One asparagine stands out on this face of the DUF5067 domain-containing protein from Companilactobacillus. It sits where a helix gives way to a loop, and both a strand and a helix of our 80-residue minibinder meet it. Every structure and outcome here is a computed prediction, and none comes from an experiment.

Target: MKKAKKQKAADEITAKQQENDNKQNNDQQKKTTNQIKNAGTYTDLTYDTDWYTFKISNDVKLIKDSNGDAALLVKYNYTNKTQNNEVPQRVQNTAIMLKQDNQQLSATAAKGEYATIVNSSNNGLVQPNKNFDGALLVKVKDTDSEVTMYFKNIQTNGWLDTTQPLKLK

Starting binder: SFTEAEIQEVAGTSTIKIRFERIGGFDYLVVELENEGSEQLYVQELTPEQRRSPAALAAIAAKLIRIAALVVLAERRAAQ

Predicted structure:
């Protein structure tokens, strides 16, 4: 970043710090779960709830992460169905779980040609009724065993019975 | 991949707005970047220490601007 852009950013941040302090007390509203009509369904690569939709790509890629370890890249389109701005990475971390060999897989960092989509997904912001093209990247335990995606039931906080198997090609 | 010169050109010719926003009970720094019709919105969660530090906030803003610029460049390449 050039010096002029960094200085402009610093000046705006100082002014915004004072404004945001005044707003914090008004942003404590949270949506209650007792009014949920669609707690979650998964069909045909589409995971849909009252709060969001994830459309999953089944064309997954096995890549090397930033440490050189094998990782699985899964692209998705996220739609924010709430009335609030949402961070897709935070939503995805609670909404979608991947397992291999009965072990939950952990997110990892990309480098090289996939870094842009993974990094943008990790820091994305999506306004109400907008959508976002993203990707998740998880470190795999091996490169042969099937990975299974599980989807959250937002009413119970359990997992839906329907899953998405992903073969590593 | 993209060169540092390409990234700096996008950052230097973009309209950039920076703000705070509380999302889901957490404090975020939000960077909005607009370049030739492309609108980019990126965020990072702030610790209380980071929120009070202009130097930390400037570093985070620079990171988010870079992410946004890279996405703009990737969009341009895909449109070719």
């Amino acid at each position: 970043m050039k010096k002029a852009k960094k200085q402009k950013a610093a000046d705006e941040i100082t002014a915004k710090q004072q404004e945001n302090d005044n707003k914090q007390n008004n942003d404590q509203q949270k949506k209650t779960t007792n009014q949920i009509k669609n707690a979650g369904t998964y069909t045909d690569l589409t995971y849909d709830t009252d709060w969001y939709t994830f459309k999953i790509s089944n064309d997954v890629k096995l890549i090397k992460d930033s440490n050189g370890d094998a990782a699985l890249l899964v692209k998705y389109n996220y739609t924010n169905k709430t009335q609030n701005n949402e961070v897709p990475q935070r939503v995805q971390n609670t909404a979608i779980m991947l397992k291999q060999d009965n072990q939950q897989l952990s997110a990892t960092a990309a480098k090289g040609e996939y870094a842009t989509i993974v990094n943008s997904s990790n820091n994305g912001l999506v306004q109400p009724n907008k959508n976002f093209d993203g990707a998740l990247l998880v470190k795999v335990k091996d490169t042969d065993s099937e990975v299974t995606m599980y989807f959250k039931n937002i009413q119970t906080n359990g997992w839906l019975d329907t899953t998405q198997p992903l073969k590593l090609k | 991949s993209f060169t540092e010169a390409e990234i700096q050109e996008v950052a230097g010719t973009s309209t950039i707005k920076i703000r705070f926003e509380r999302i889901g009970g957490f404090d975020y720094l939000v960077v909005e970047l607009e370049n030739e019709g492309s609108e980019q919105l990126y965020v990072q969660e702030l610790t209380p220490e980071q929120r009070r530090s202009p130097a930390a906030l400037a570093a985070i803003a620079a990171k988010l601007i870079r992410i946004a610029a890279l996405v703009v460049l990737a969009e341009r390449r895909a449109a070719q």

That asparagine is target N123. Binder Y42, L64 and I67 rest against it, while binder V43 and L41 form backbone hydrogen bonds with target N123 and L125, respectively. Nearby, binder E21 hydrogen-bonds to target N85, and binder Y28 to target R90. All swaps are made in the baseline, meaning the best binder so far.

## Design 1: positions 11 and 12

Swapping A to L at position 11 and G to A at position 12 would impair recognition of the target. True?

Prediction: Not true; recognition stays about level.

These helix 1 positions start without stable contacts. L11 gains a backbone hydrogen bond to target K5, and A12 grazes the same lysine, but this seems to add little. The baseline stands.

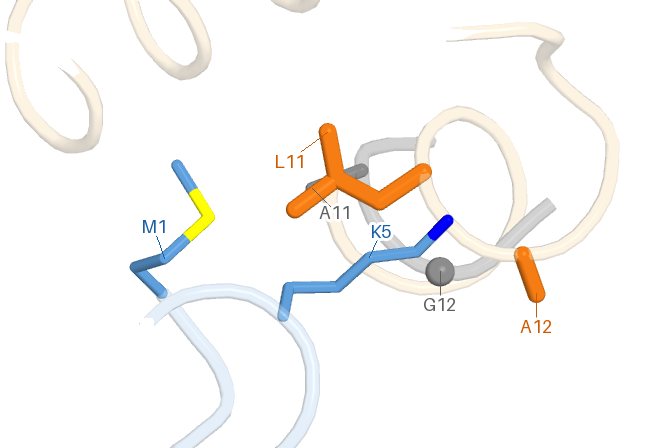
A to L at position 11 and G to A at position 12 near target M1 and K5, with old side chains gray, new ones orange and target residues blue. Each close-up shows one of several predicted models, with close polar atoms joined by dashes; the discussion ignores those that don't recur across predictions.

## Design 2: positions 21 and 51

Is binding preserved with E to N at position 21 and R to Y at position 51?

Prediction: No, it is greatly reduced.

The variant cannot be placed reliably on the target. R51 in helix 2 has no stable contact to lose, so suspicion falls on shortening E21, strand 1's link to target N85, though neither swap is tested alone.

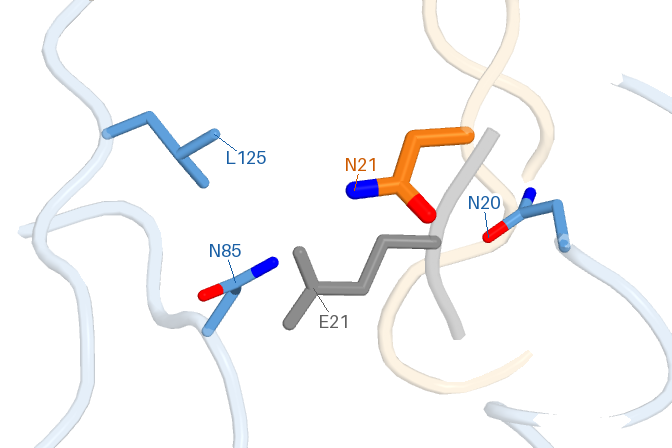
E to N at position 21, with target N20, N85 and L125.

## Design 3: positions 18 and 62

With I to T at position 18 and A to E at position 62, would you expect a stronger or weaker binder?

Prediction: Stronger.

Neither original residue holds a contact. Now T18 in strand 1 rests on target I13, and E62 in helix 3 brushes the oppositely charged target K6. Either could help, and both enter the baseline.

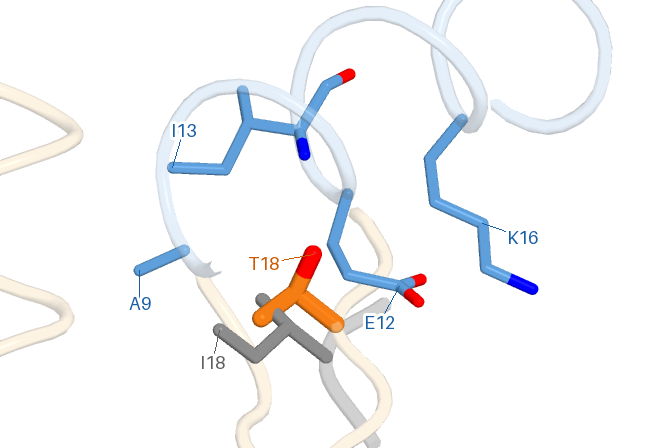
I to T at position 18, with target A9, E12, I13 and K16.

## Design 4: positions 8, 43 and 70

Swapping Q to E at position 8, V to Q at position 43 and L to E at position 70 would impair recognition. True?

Prediction: Not true; recognition improves.

In strand 3, Q43 keeps valine's contacts, and its longer, amide-tipped side chain adds hydrogen bonds to the backbone of target N122 and G124. E70 in helix 3 hydrogen-bonds to target T116, which leucine only skims, and E8 in helix 1 newly engages target M1. Together these gains appear to outweigh binder I23 leaving target V87. All three swaps carry forward.

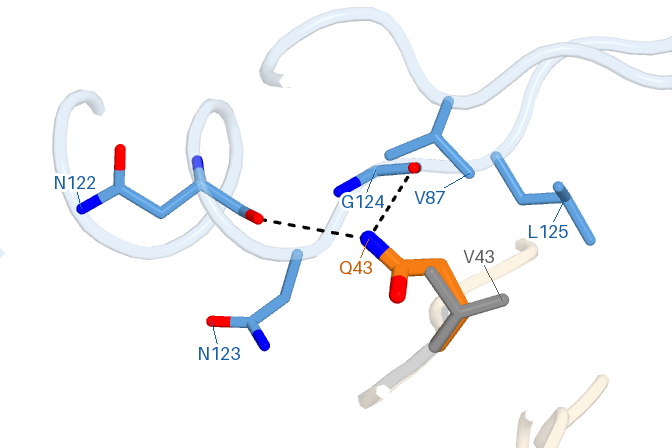
V to Q at position 43, with target V87 and N122 through L125.

## Design 5: positions 21, 41 and 58

Does binding survive E to A at position 21, L to M at position 41 and A to I at position 58?

Prediction: It drops sharply.

M41 keeps leucine's contacts, and position 58 in helix 3 trades target K6 for A10. Alanine, however, cannot make E21's hydrogen bond to target N85. That loss is a plausible cause, alongside lost packing on target V87, R90 and N123.

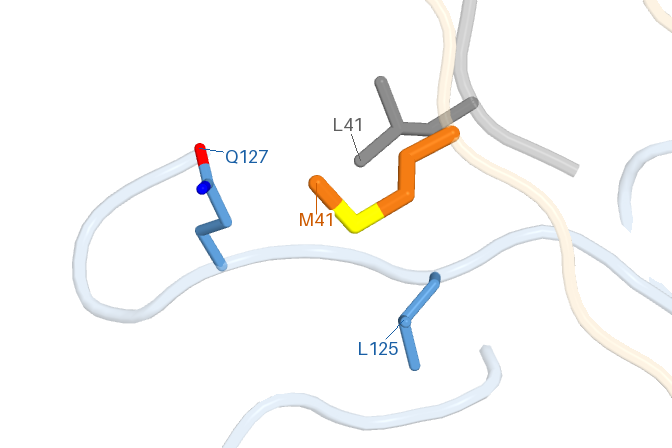
L to M at position 41, with target L125 and Q127.

## Design 6: positions 25 and 66

Take G to N at position 25 and R to L at position 66: stronger or weaker?

Prediction: Weaker.

Loop position 25 has no stable contact either way. In helix 3, position 66 loses its faint touch on target M1, and binder E62 and I65 stop packing there too, which may explain the decline.

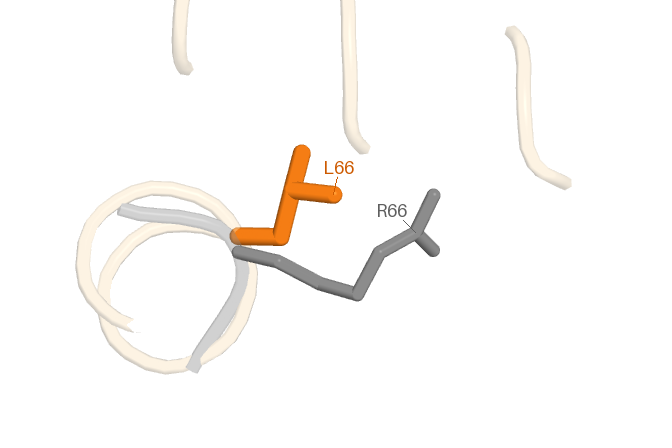
R to L at position 66, with the old binder overlaid on the new pose and no target residue near enough to draw.

## Design 7: positions 51 and 54

Swapping R to K at position 51 and P to I at position 54 would impair recognition. True?

Prediction: True, and severely.

No dependable pose emerges. In this baseline, R51 forms a salt bridge with target D21 and a backbone hydrogen bond to target Q17, while P54 only grazes the surface. Lysine keeps the charge but changes its geometry, and losing proline may disturb helix 3. Either could be responsible.

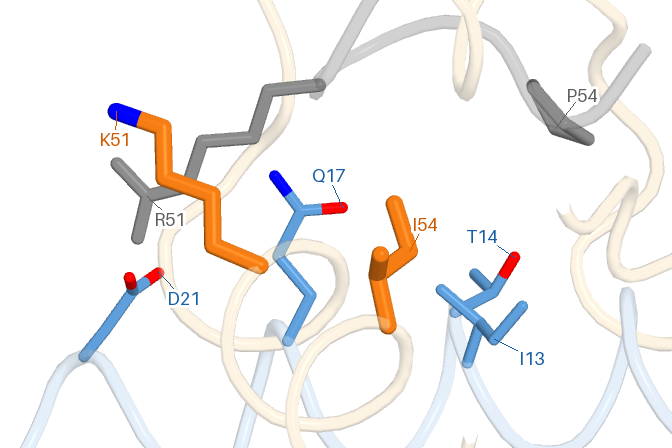
R to K at position 51 and P to I at position 54, overlaid on the baseline pose by target I13, T14, Q17 and D21.

## Design 8: positions 19 and 45

Is binding maintained with R to K at position 19 and E to M at position 45?

Prediction: No, it is much reduced.

Position 19 in strand 1 sheds only glancing contacts. Uncharged M45 in strand 3 forfeits glutamate's salt bridge with target R90, the likelier cost. Binder F26 and Y28 also lose their packing on target R90 and V87.

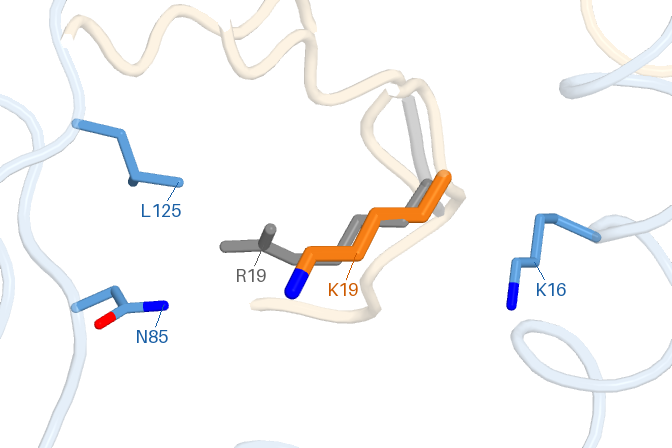
R to K at position 19, with target K16, N85 and L125.

## Design 9: positions 4, 42 and 43

Would E to M at position 4, Y to N at position 42 and Q to M at position 43 give a stronger or weaker binder?

Prediction: Far weaker.

The pose is too uncertain to read. In the baseline, E4 in helix 1 merely brushes target M1, so strand 3 is the likelier source: methionine lacks Q43's hydrogen-bonding amide, and asparagine offers less packing surface than Y42.

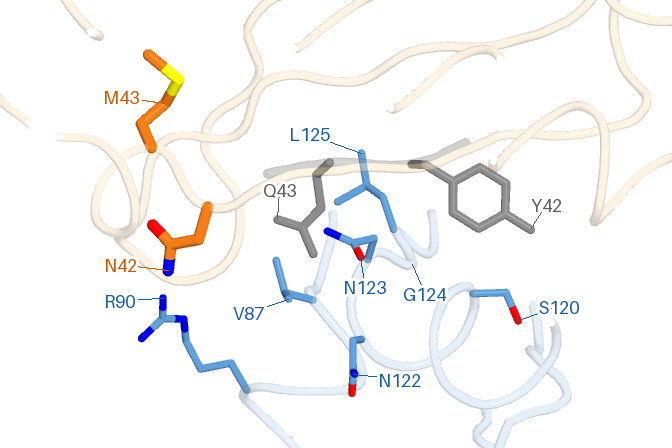
Q to M at position 43 and Y to N at position 42, overlaid on the baseline pose by target V87, S120 and N122 through L125.

## Design 10: positions 19, 42 and 45

Swapping R to Q at position 19, Y to H at position 42 and E to D at position 45 would impair recognition. True?

Prediction: True, by a wide margin.

Q19 loses arginine's light contacts, and H42 keeps target N123 and G124 but leaves S120. D45 still pairs with target R90, yet packing around it rearranges. Keeping that charge is apparently not enough in this combination.

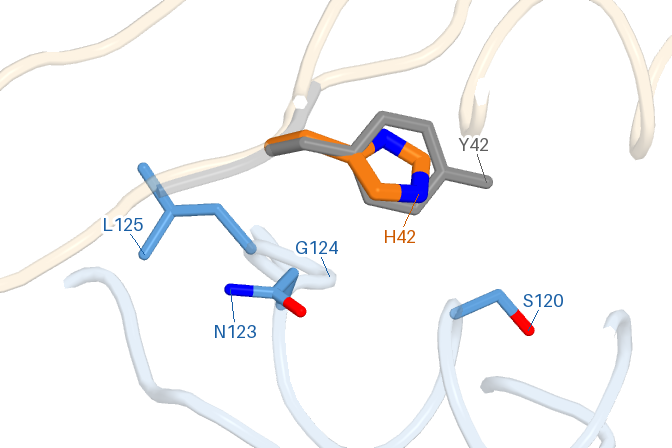
Y to H at position 42, with target S120, N123, G124 and L125.

## Design 11: positions 57 and 62

Is binding preserved with L to A at position 57 and E to R at position 62?

Prediction: No, it is reduced.

Both helix 3 positions disengage. Small A57 gives up leucine's packing on target I13, and positive R62 cannot keep glutamate's salt bridge with target K6. The binder shifts, perhaps as a result, and its R51 loses the salt bridge with target D21.

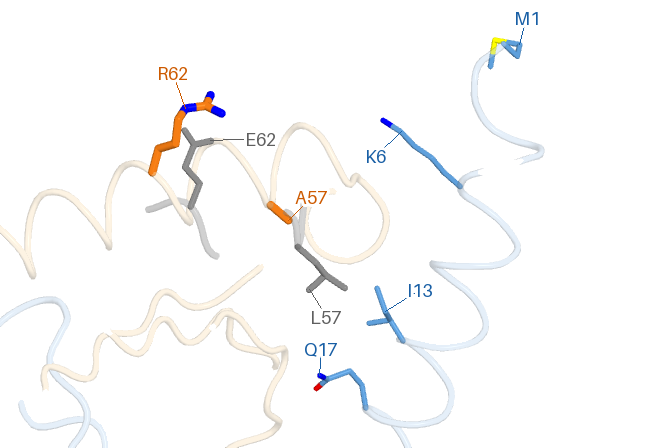
E to R at position 62 and L to A at position 57, with target M1, K6, I13 and Q17.

## Design 12: positions 26 and 66

How would you call F to E at position 26 with R to L at position 66: stronger or weaker?

Prediction: Weaker.

F26 in strand 2 lies against target R90. Glutamate hardly reaches it despite the opposite charge, and binder E45 loses its bridge there. L66 again leaves target M1, and because that swap also appears in design 6, we cannot blame E26 alone.

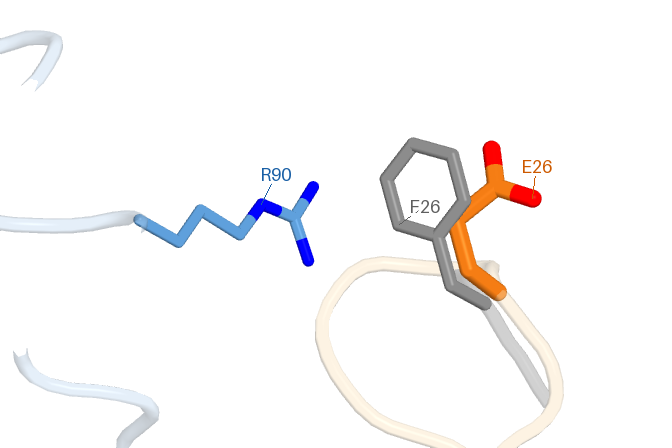
F to E at position 26, with target R90.

## Design 13: positions 24 and 42

Swapping G to R at position 24 and Y to M at position 42 would impair recognition. True?

Prediction: Not true; recognition gets better.

Where glycine has no contact, R24 reaches from a loop to form a salt bridge with target E86. M42 retains only target S120 among tyrosine's packing partners, and binder F26 leaves target R90. The new charge pair may outweigh those losses, though its share is not isolated. Both swaps join the baseline.

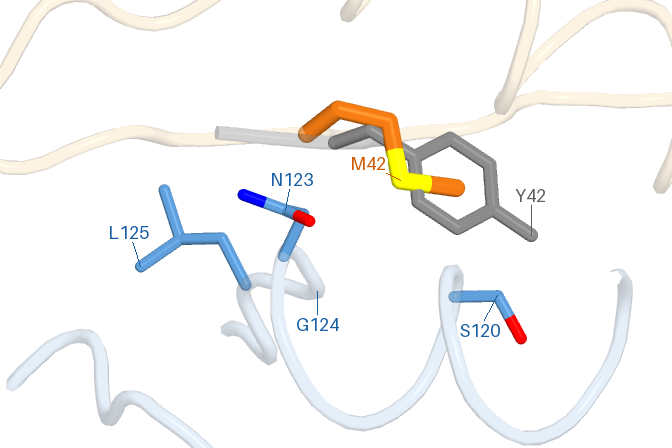
Y to M at position 42, with target S120, N123, G124 and L125.

## Design 14: positions 21 and 71

Does binding hold with E to Q at position 21 and V to S at position 71?

Prediction: No, it falls steeply.

Position 71 in helix 3 skims target T116 and S120 either way. Q21 loses glutamate's hydrogen bonds with target N85 and Q24. Since the two side chains are similar in size, this suggests that the carboxylate itself matters, consistent with designs 2 and 5.

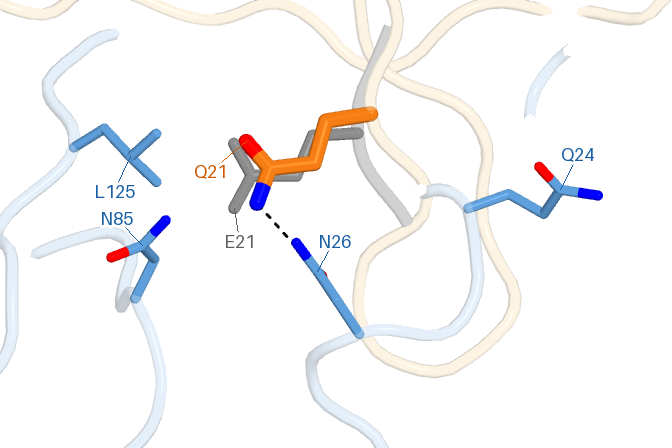
E to Q at position 21, with target Q24, N26, N85 and L125.

## Design 15: positions 1 and 44

With S to D at position 1 and Q to N at position 44, is the binder stronger or weaker?

Prediction: Neither; it is comparable.

The binder's first residue still just brushes target G112. In strand 3, N44 turns a faint contact with target N123 into a hydrogen bond, possibly offset by lost packing on target Q24 and T116. The baseline stands.

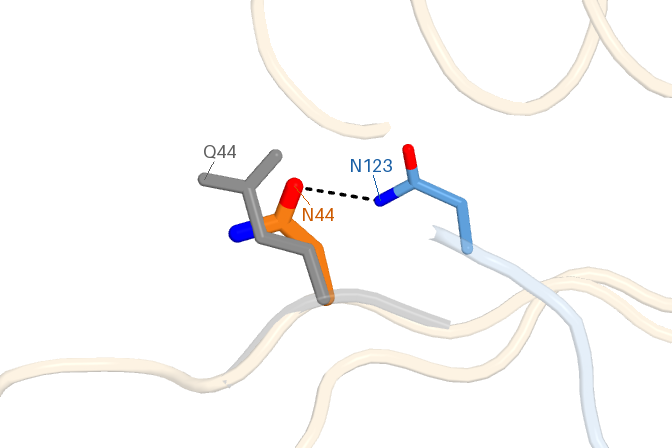
Q to N at position 44 by target N123, with the old binder overlaid on the new pose.

## Design 16: positions 43 and 45

Swapping Q to Y at position 43 and E to Q at position 45 would impair recognition. True?

Prediction: True, and greatly so.

Without a trustworthy pose, we can only infer why. Bulky tyrosine may not fit where Q43 bonds to the target backbone, and neutral Q45 cannot form the salt bridge with target R90.

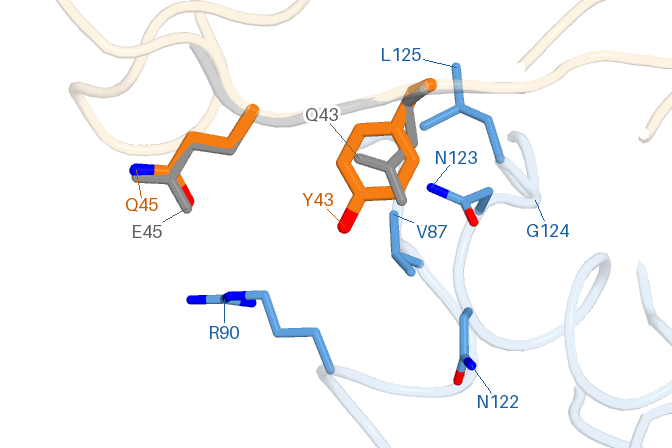
Q to Y at position 43 and E to Q at position 45, overlaid on the baseline pose by target V87, R90 and N122 through L125.

## What does this target want?

Design 13 is the best overall, predicted to bind far better than the start. It carries the swaps of designs 3, 4 and 13.

Final binder: SFTEAEIEEVAGTSTIKTRFERIRGFDYLVVELENEGSEQLMQQELTPEQRRSPAALAAIAEKLIRIAAEVVLAERRAAQ

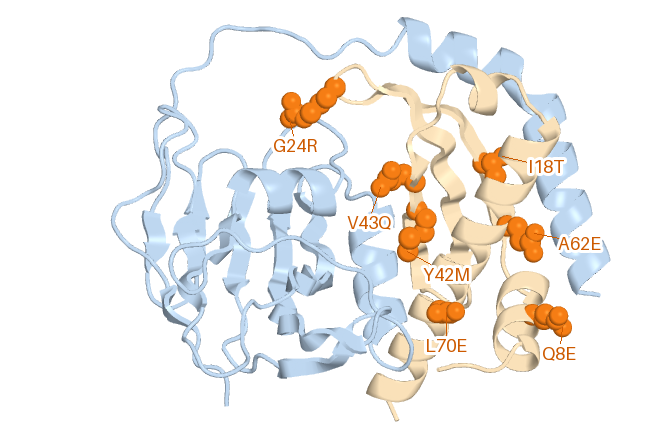
The final complex, with the target pale blue, the binder pale orange and side chains that differ from the start as orange spheres.

The predictions favor a binder whose strand 3 pairs with the backbone of target N123 and L125, with glutamine at position 43 adding hydrogen bonds. Around it, they favor hydrophobic packing: binder M42, L64 and I67 on the target helix bearing S120 and N123, and binder L57, joined by T18, on target I13.

They also favor matched polar partners. Binder glutamates at positions 21, 45, 62 and 70 meet target N85, R90, K6 and T116, and binder arginines at positions 24 and 51 meet target E86 and D21.

What should you avoid? Every design replacing binder E21, Q43, E45 or R51 is predicted to bind far worse, even with a close chemical relative. Designs that reverse the charge at position 62 or put leucine at position 66 are also disfavored. Because the swaps always come in groups, each single-position lesson remains an inference.